Interviewer: The target is a NIPSNAP domain-containing protein from Pseudomonadota.

Target sequence: MIGVGRSAQIIGDPQAAMAFAASMTEHIKGWPGVQRATCWASLAGATGTVAWWLEMTDLAAFEALNTAIASDKTYWAKVTEARDKGYFAPQSFHDNLMRQVA

Starting minibinder: SELERRARERLRKVKEAANRGLSPERLREYAEELAEEIAEAYREEERSGSIDWLEAIQIIARVFAEALRGASDGELAVIIPFYSLVMNILYSPS

Designer: Every structure and outcome here is a computed prediction, not a laboratory measurement.

Interviewer: Does the binder's L76E mutant gain or lose affinity?

Designer: It loses predicted affinity. Leu76, in helix 4, packs against target Leu59, and the mutant has no reliable pose. A charge probably suits that greasy contact poorly.

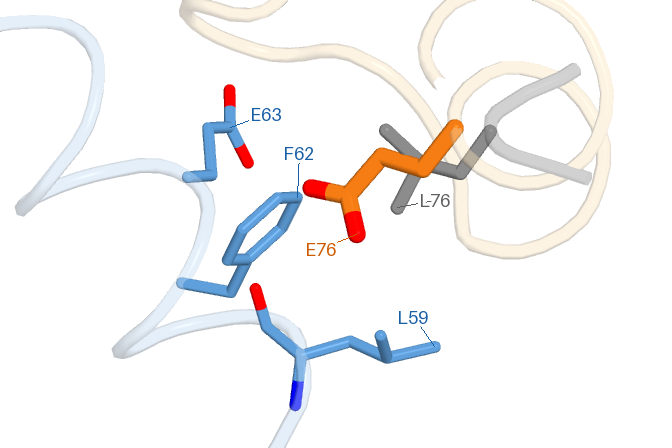
L76E overlaid on the earlier pose near target Leu59, Phe62 and Glu63, with the old side chain gray, the new orange and target residues blue. Here and below, any dashes link polar atoms that lie close in one sampled model; the text goes by what most predictions agree on, which may be fewer bonds.

Interviewer: I only have budget for improvements. Does A61L/G70Q qualify?

Designer: It doesn't; predicted binding drops. Ala61 in helix 3 rests against target Trp76, and the backbone of loop residue Gly70 hydrogen-bonds to target Glu63. The mutant cannot be placed with confidence. Leucine may crowd the tryptophan, or the loop may need glycine's flexibility.

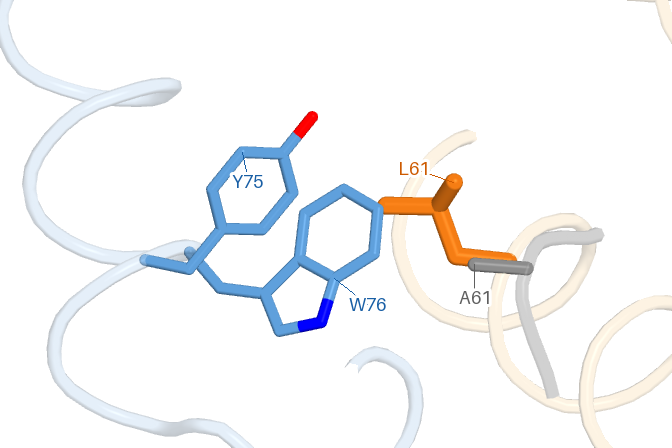
A61L overlaid on the earlier pose near target Tyr75 and Trp76.

Interviewer: Does L54M/A61G bind more strongly than the running best?

Designer: No, modelled binding weakens. Leu54 in helix 3 only grazes target Thr80, while glycine removes the methyl group that meets target Trp76 and may loosen the helix. With no dependable pose, either substitution could be responsible.

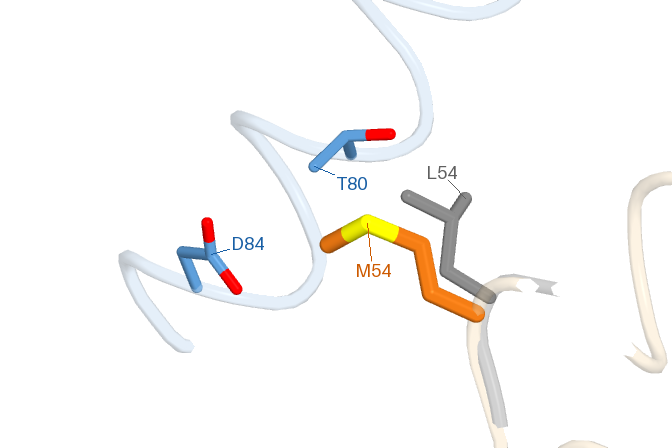
L54M overlaid on the earlier pose near target Thr80 and Asp84.

Interviewer: Would ordering R69L give me a better binder?

Designer: No, a worse one is predicted, with an uncertain pose. Loop residue Arg69 only brushes target Glu63 and Thr67, so contacts explain little, though its charge may complement the glutamate.

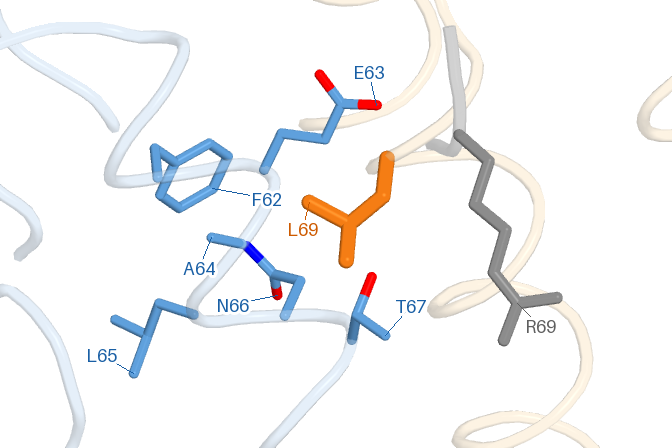
R69L overlaid on the earlier pose near target Glu63, Asn66 and Thr67.

Interviewer: Does L68W/Y91Q favour or disfavour binding?

Designer: It is predicted to disfavour binding. Leu68 in helix 3 lies against target Asn66, and Tyr91 in helix 4 against target Pro90 and Phe93. No convincing pose emerges. Tryptophan may be too bulky, or the tyrosine ring may be missed.

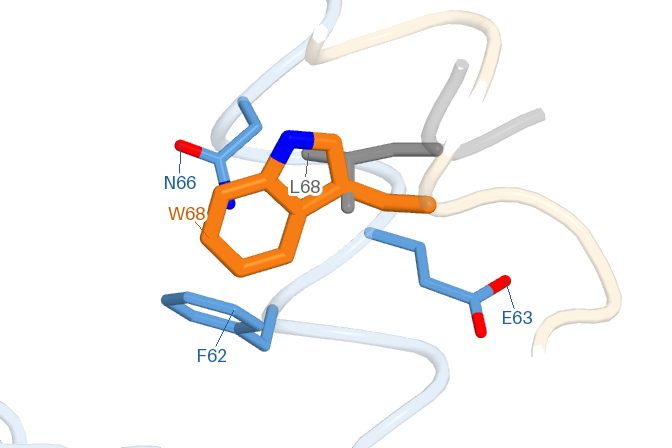
L68W near target Phe62, Glu63 and Asn66.

Interviewer: Tell me whether L68Y gains or loses affinity.

Designer: It gains a great deal of predicted affinity and becomes the running best. Tyr68 keeps the contact with target Asn66 and also reaches Phe62. Further away, binder Asn88 now packs against target Gln91 and Phe93, and binder Tyr91 hydrogen-bonds to the backbone of target Ala82. The ring may help seat the whole interface.

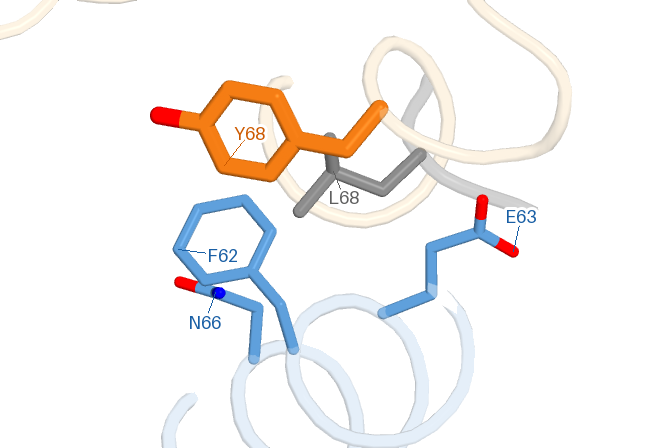
L68Y near target Phe62, Glu63 and Asn66.

Interviewer: Does Y68H/N88Q earn a place in my budget?

Designer: No, computed binding goes down. His68 keeps target Phe62 but loses Asn66. In helix 4, Gln88 retains the hydrogen bond to target Phe93's backbone and reaches Pro90, but gives up packing on Phe93 and a backbone hydrogen bond with Gln91. Binder Ser84 also loses a hydrogen bond to target Asp95.

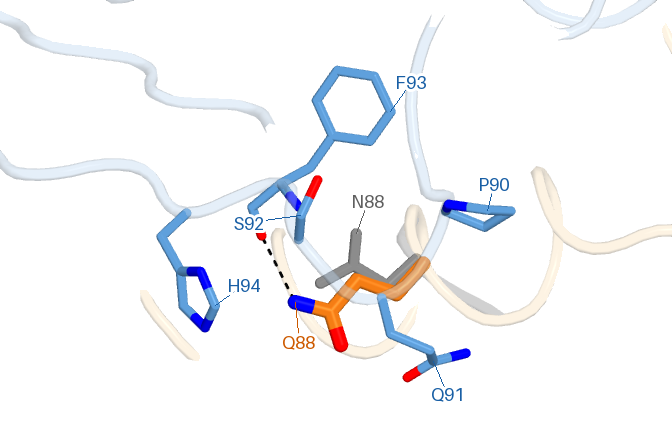
N88Q near target Pro90, Gln91 and Phe93.

Interviewer: Does D73Y/N88Y bring stronger binding than the running best?

Designer: No, predicted binding is far weaker, with no trustworthy pose. Tyrosine cannot reproduce the salt bridge from Asp73, in helix 4, to target Arg99. A ring at 88 may also be too large for asparagine's place beside target Gln91 and Phe93.

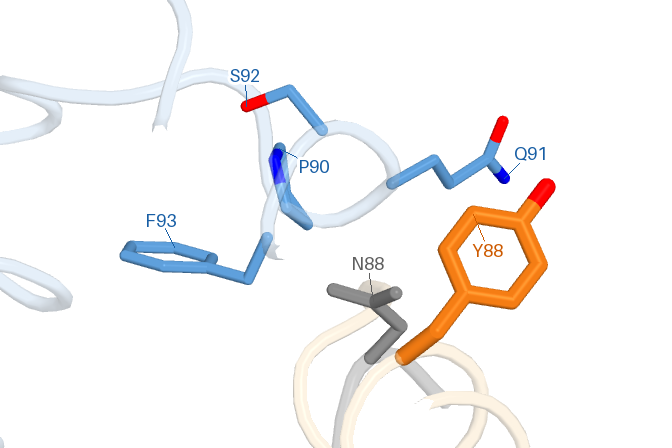
N88Y near target Pro90, Gln91 and Phe93.

Interviewer: Would I get a better binder by ordering I57R/N88M?

Designer: Expect a much worse one, whose pose is unresolved. Arginine puts a charge where Ile57, in helix 3, meets target Trp76. Methionine lacks the amide with which Asn88 can bond to target Phe93's backbone. Either could matter.

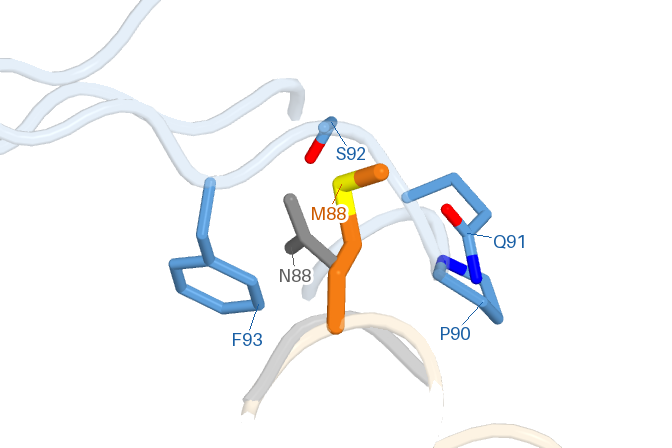
N88M overlaid on the earlier pose near target Pro90, Gln91 and Phe93.

Interviewer: Comment on whether Y68K/S92A favours binding.

Designer: The prediction is about level, so Tyr68 and Ser92 stay. Lys68 still lies against target Phe62 and Asn66 and adds a hydrogen bond to Asn66, which suggests a ring is not essential. In the binder's final loop, Ala92 trades a hydrogen bond to target Gln91 for contact with Pro90.

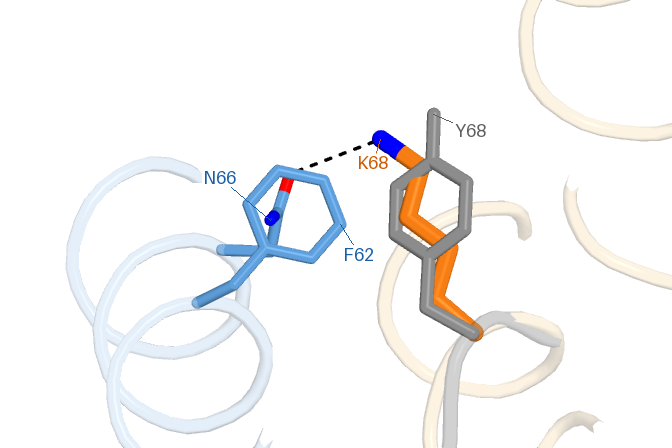
Y68K near target Phe62 and Asn66.

Interviewer: Does D73M/Y91I gain or lose affinity?

Designer: It loses affinity in the model. Met73 gives up the salt bridge to target Arg99 and hardly reaches Leu59. Ile91 still meets target Pro90 and Phe93, but loses tyrosine's packing on Arg83 and its hydrogen bonds with Ala82 and Arg83. Both substitutions remove polar anchors, so I cannot separate their effects.

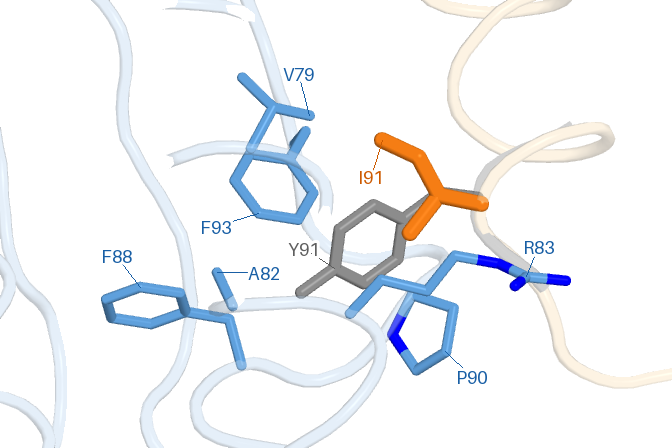
Y91I near target Ala82, Arg83, Pro90 and Phe93.

Interviewer: I can only fund improvements. Does Y68L/N88A qualify?

Designer: It doesn't; predicted binding falls sharply. Leu68 touches both target Phe62 and Asn66 here, so those contacts alone don't explain tyrosine's advantage. Ala88 keeps only its packing on target Gln91, losing its hydrogen bonds and the Phe93 contact. Binder Ser84 and Tyr91 lose hydrogen bonding too.

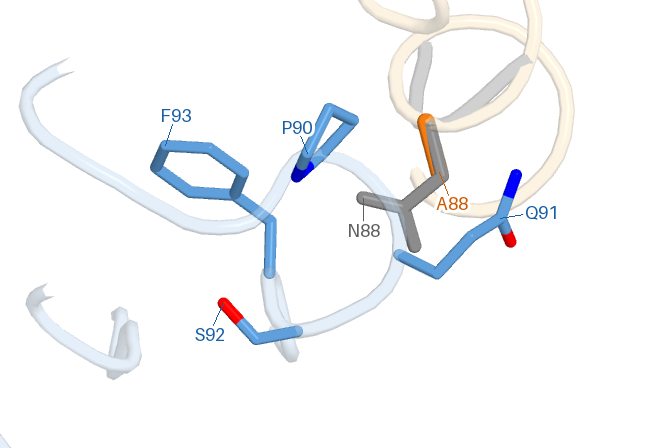
N88A near target Pro90, Gln91 and Phe93.

Interviewer: Does Q58M/S92D bind more strongly than the running best?

Designer: Yes, stronger binding is predicted, and both substitutions carry forward. In helix 3, Gln58 touches only target Trp76, whereas Met58 also spreads over Ser71 and Lys73. Asp92 exchanges hydrogen bonds with target Arg83 and Gln91 for contact with Pro90. Methionine's broader packing is a plausible cause, though it isn't tested alone.

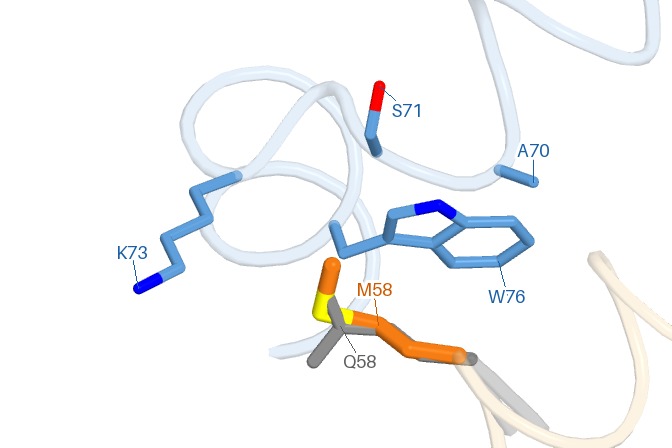
Q58M near target Ser71, Lys73 and Trp76.

Interviewer: Would ordering A61I improve on what I have now?

Designer: No, the model gives a far worse binder and no credible pose. Ala61 sits against target Ala70 and Trp76, where there is probably no room for a branched side chain.

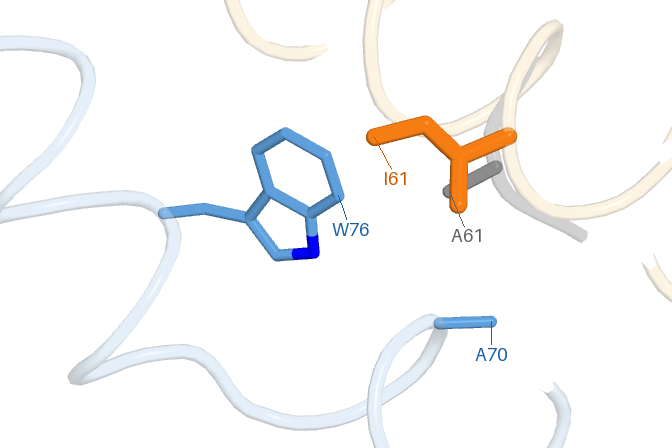
A61I overlaid on the earlier pose near target Ala70 and Trp76.

Interviewer: Does D73K/P93M favour or disfavour binding?

Designer: It strongly disfavours predicted binding, leaving the pose in doubt. Lysine puts a positive charge where Asp73 pairs with target Arg99, so repulsion is plausible. Loop residue Pro93 only skims target Arg83 and Pro90, but losing its rigidity could contribute.

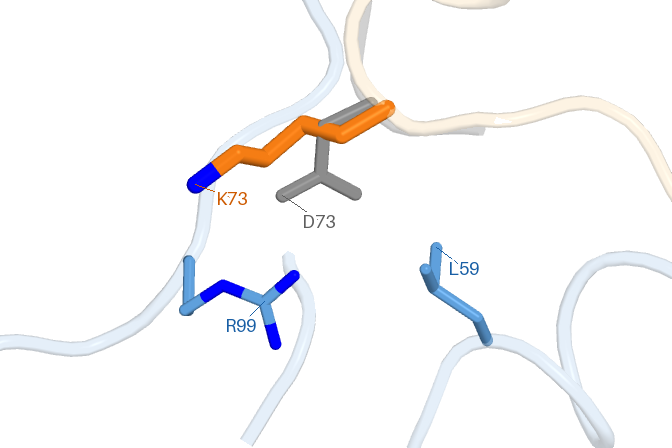
D73K overlaid on the earlier pose near target Leu59 and Arg99.

Interviewer: Tell me whether A61S gains or loses affinity.

Designer: Neither; predicted affinity is about the same, and Ala61 stays. Serine keeps the contacts with target Ala70 and Trp76, although binder Ser84 loses a hydrogen bond to target Asp95. Size seems to matter more than polarity at 61.

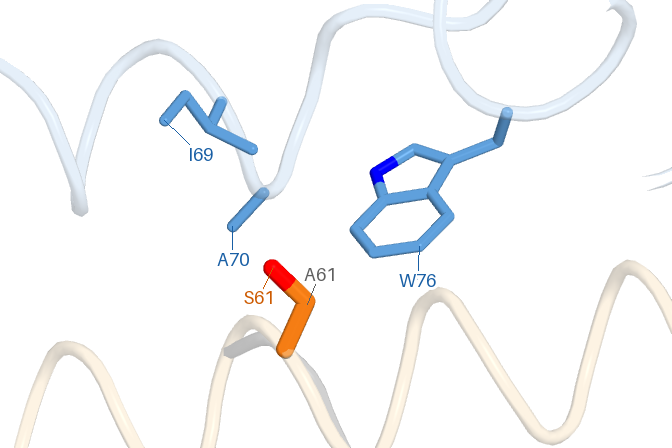
A61S near target Ile69, Ala70 and Trp76.

Interviewer: Is I57M/S84R worth my budget?

Designer: Yes, predicted binding goes up, making this the running best. Met57 stays against target Trp76. In helix 4, Arg84 replaces serine's hydrogen bonds to target Asp95 with a salt bridge and lies along Phe93, His94 and Asp95. Binder Leu54 and Tyr91 gain contacts with target Ala77 and Val79 respectively, while binder Ile80 and Asn88 lose some packing. The salt bridge may outweigh the like charge of nearby target Arg6, but neither substitution is isolated.

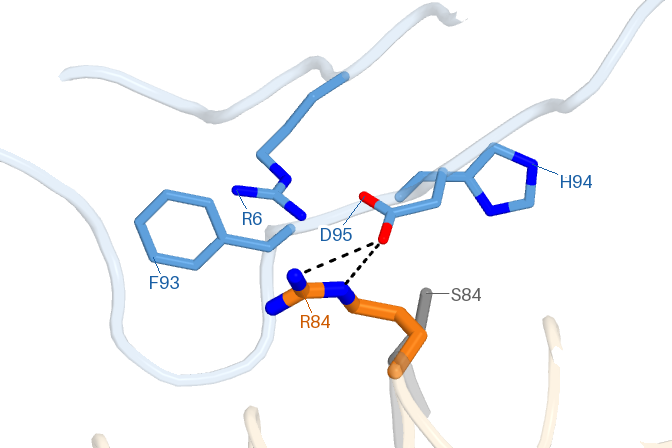
S84R near target Arg6, Phe93, His94 and Asp95.

Interviewer: Does D92E/P93V bring stronger binding?

Designer: No, modelled binding roughly matches the running best, which stands. Glu92 keeps target Pro90 and adds a hydrogen bond to Gln91, and Val93's backbone bonds to target Arg83. However, binder Leu90 loses its bond to Arg83, and binder Tyr91 loses its hold on target Val79 and Ala82. These changes may cancel out.

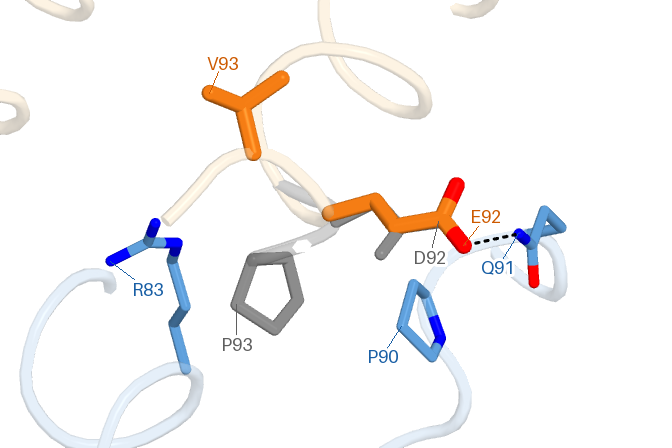
D92E/P93V near target Arg83, Pro90 and Gln91.

Interviewer: Would ordering N88F/D92Y give me a better binder?

Designer: No, a far worse one is predicted. Phe88 meets target Pro90 and Gln91 but loses asparagine's hydrogen bonds, and Tyr92 merely keeps the Pro90 contact. Binder Trp53, Leu54 and Ile80 lose packing on target Val79, Ala77 and Phe62 respectively, suggesting that the added bulk shifts the binder.

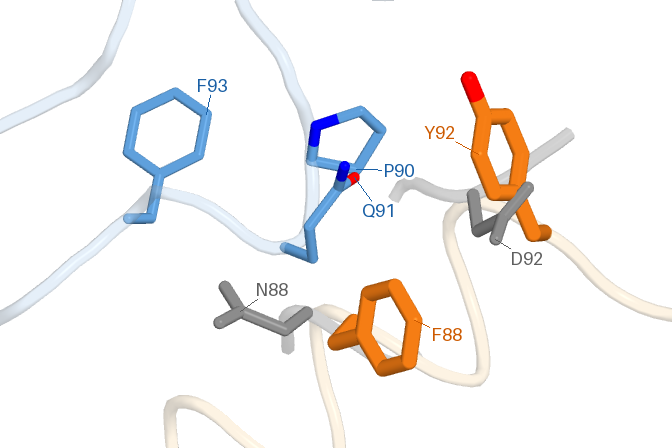
N88F/D92Y near target Pro90, Gln91 and Phe93.

Interviewer: Which design is best overall?

Designer: The one carrying I57M/Q58M/L68Y/S84R/S92D. It is predicted to bind far better than the starting design, with a confidently modelled interface.

Final sequence: SELERRARERLRKVKEAANRGLSPERLREYAEELAEEIAEAYREEERSGSIDWLEAMMIIARVFAEAYRGASDGELAVIIPFYRLVMNILYDPS

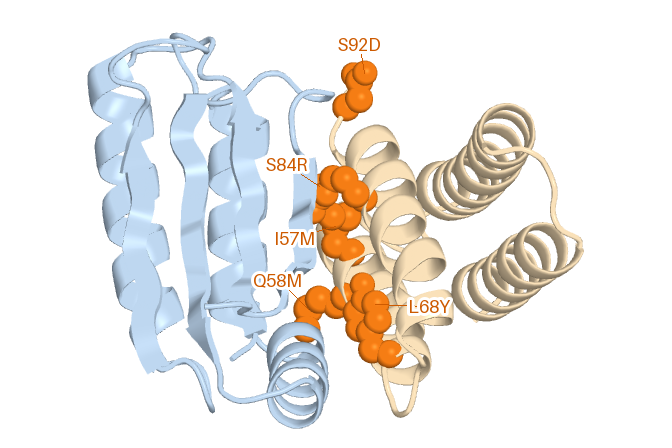
The final complex, with the target pale blue, the binder pale orange and side chains that differ from the start as orange spheres.

Interviewer: What does this target want from a binder?

Designer: The predictions favour nonpolar packing around target Trp76, supplied by binder Leu54, Met57, Met58 and Met87, with Trp53 nearby and a small alanine or serine at 61. Against target Phe62 and Asn66 they favour tyrosine at 68, with lysine a possible alternative. Binder Leu76 and Ile80 cover target Leu59, Phe62 and Leu97.

The favoured polar anchors are binder Asp73 with target Arg99, binder Arg84 with target Asp95, binder Asn88 with target Gln91 and Phe93, and binder Tyr91 with target Ala82 and Arg83. Position 92 is more tolerant.

The predictions argue against bulk at 61, glutamate at 76 and leucine at 69. Every mutant replacing Asp73, Asn88 or Tyr91 also fares worse, although each carries a second substitution, so the case for keeping those three is less direct.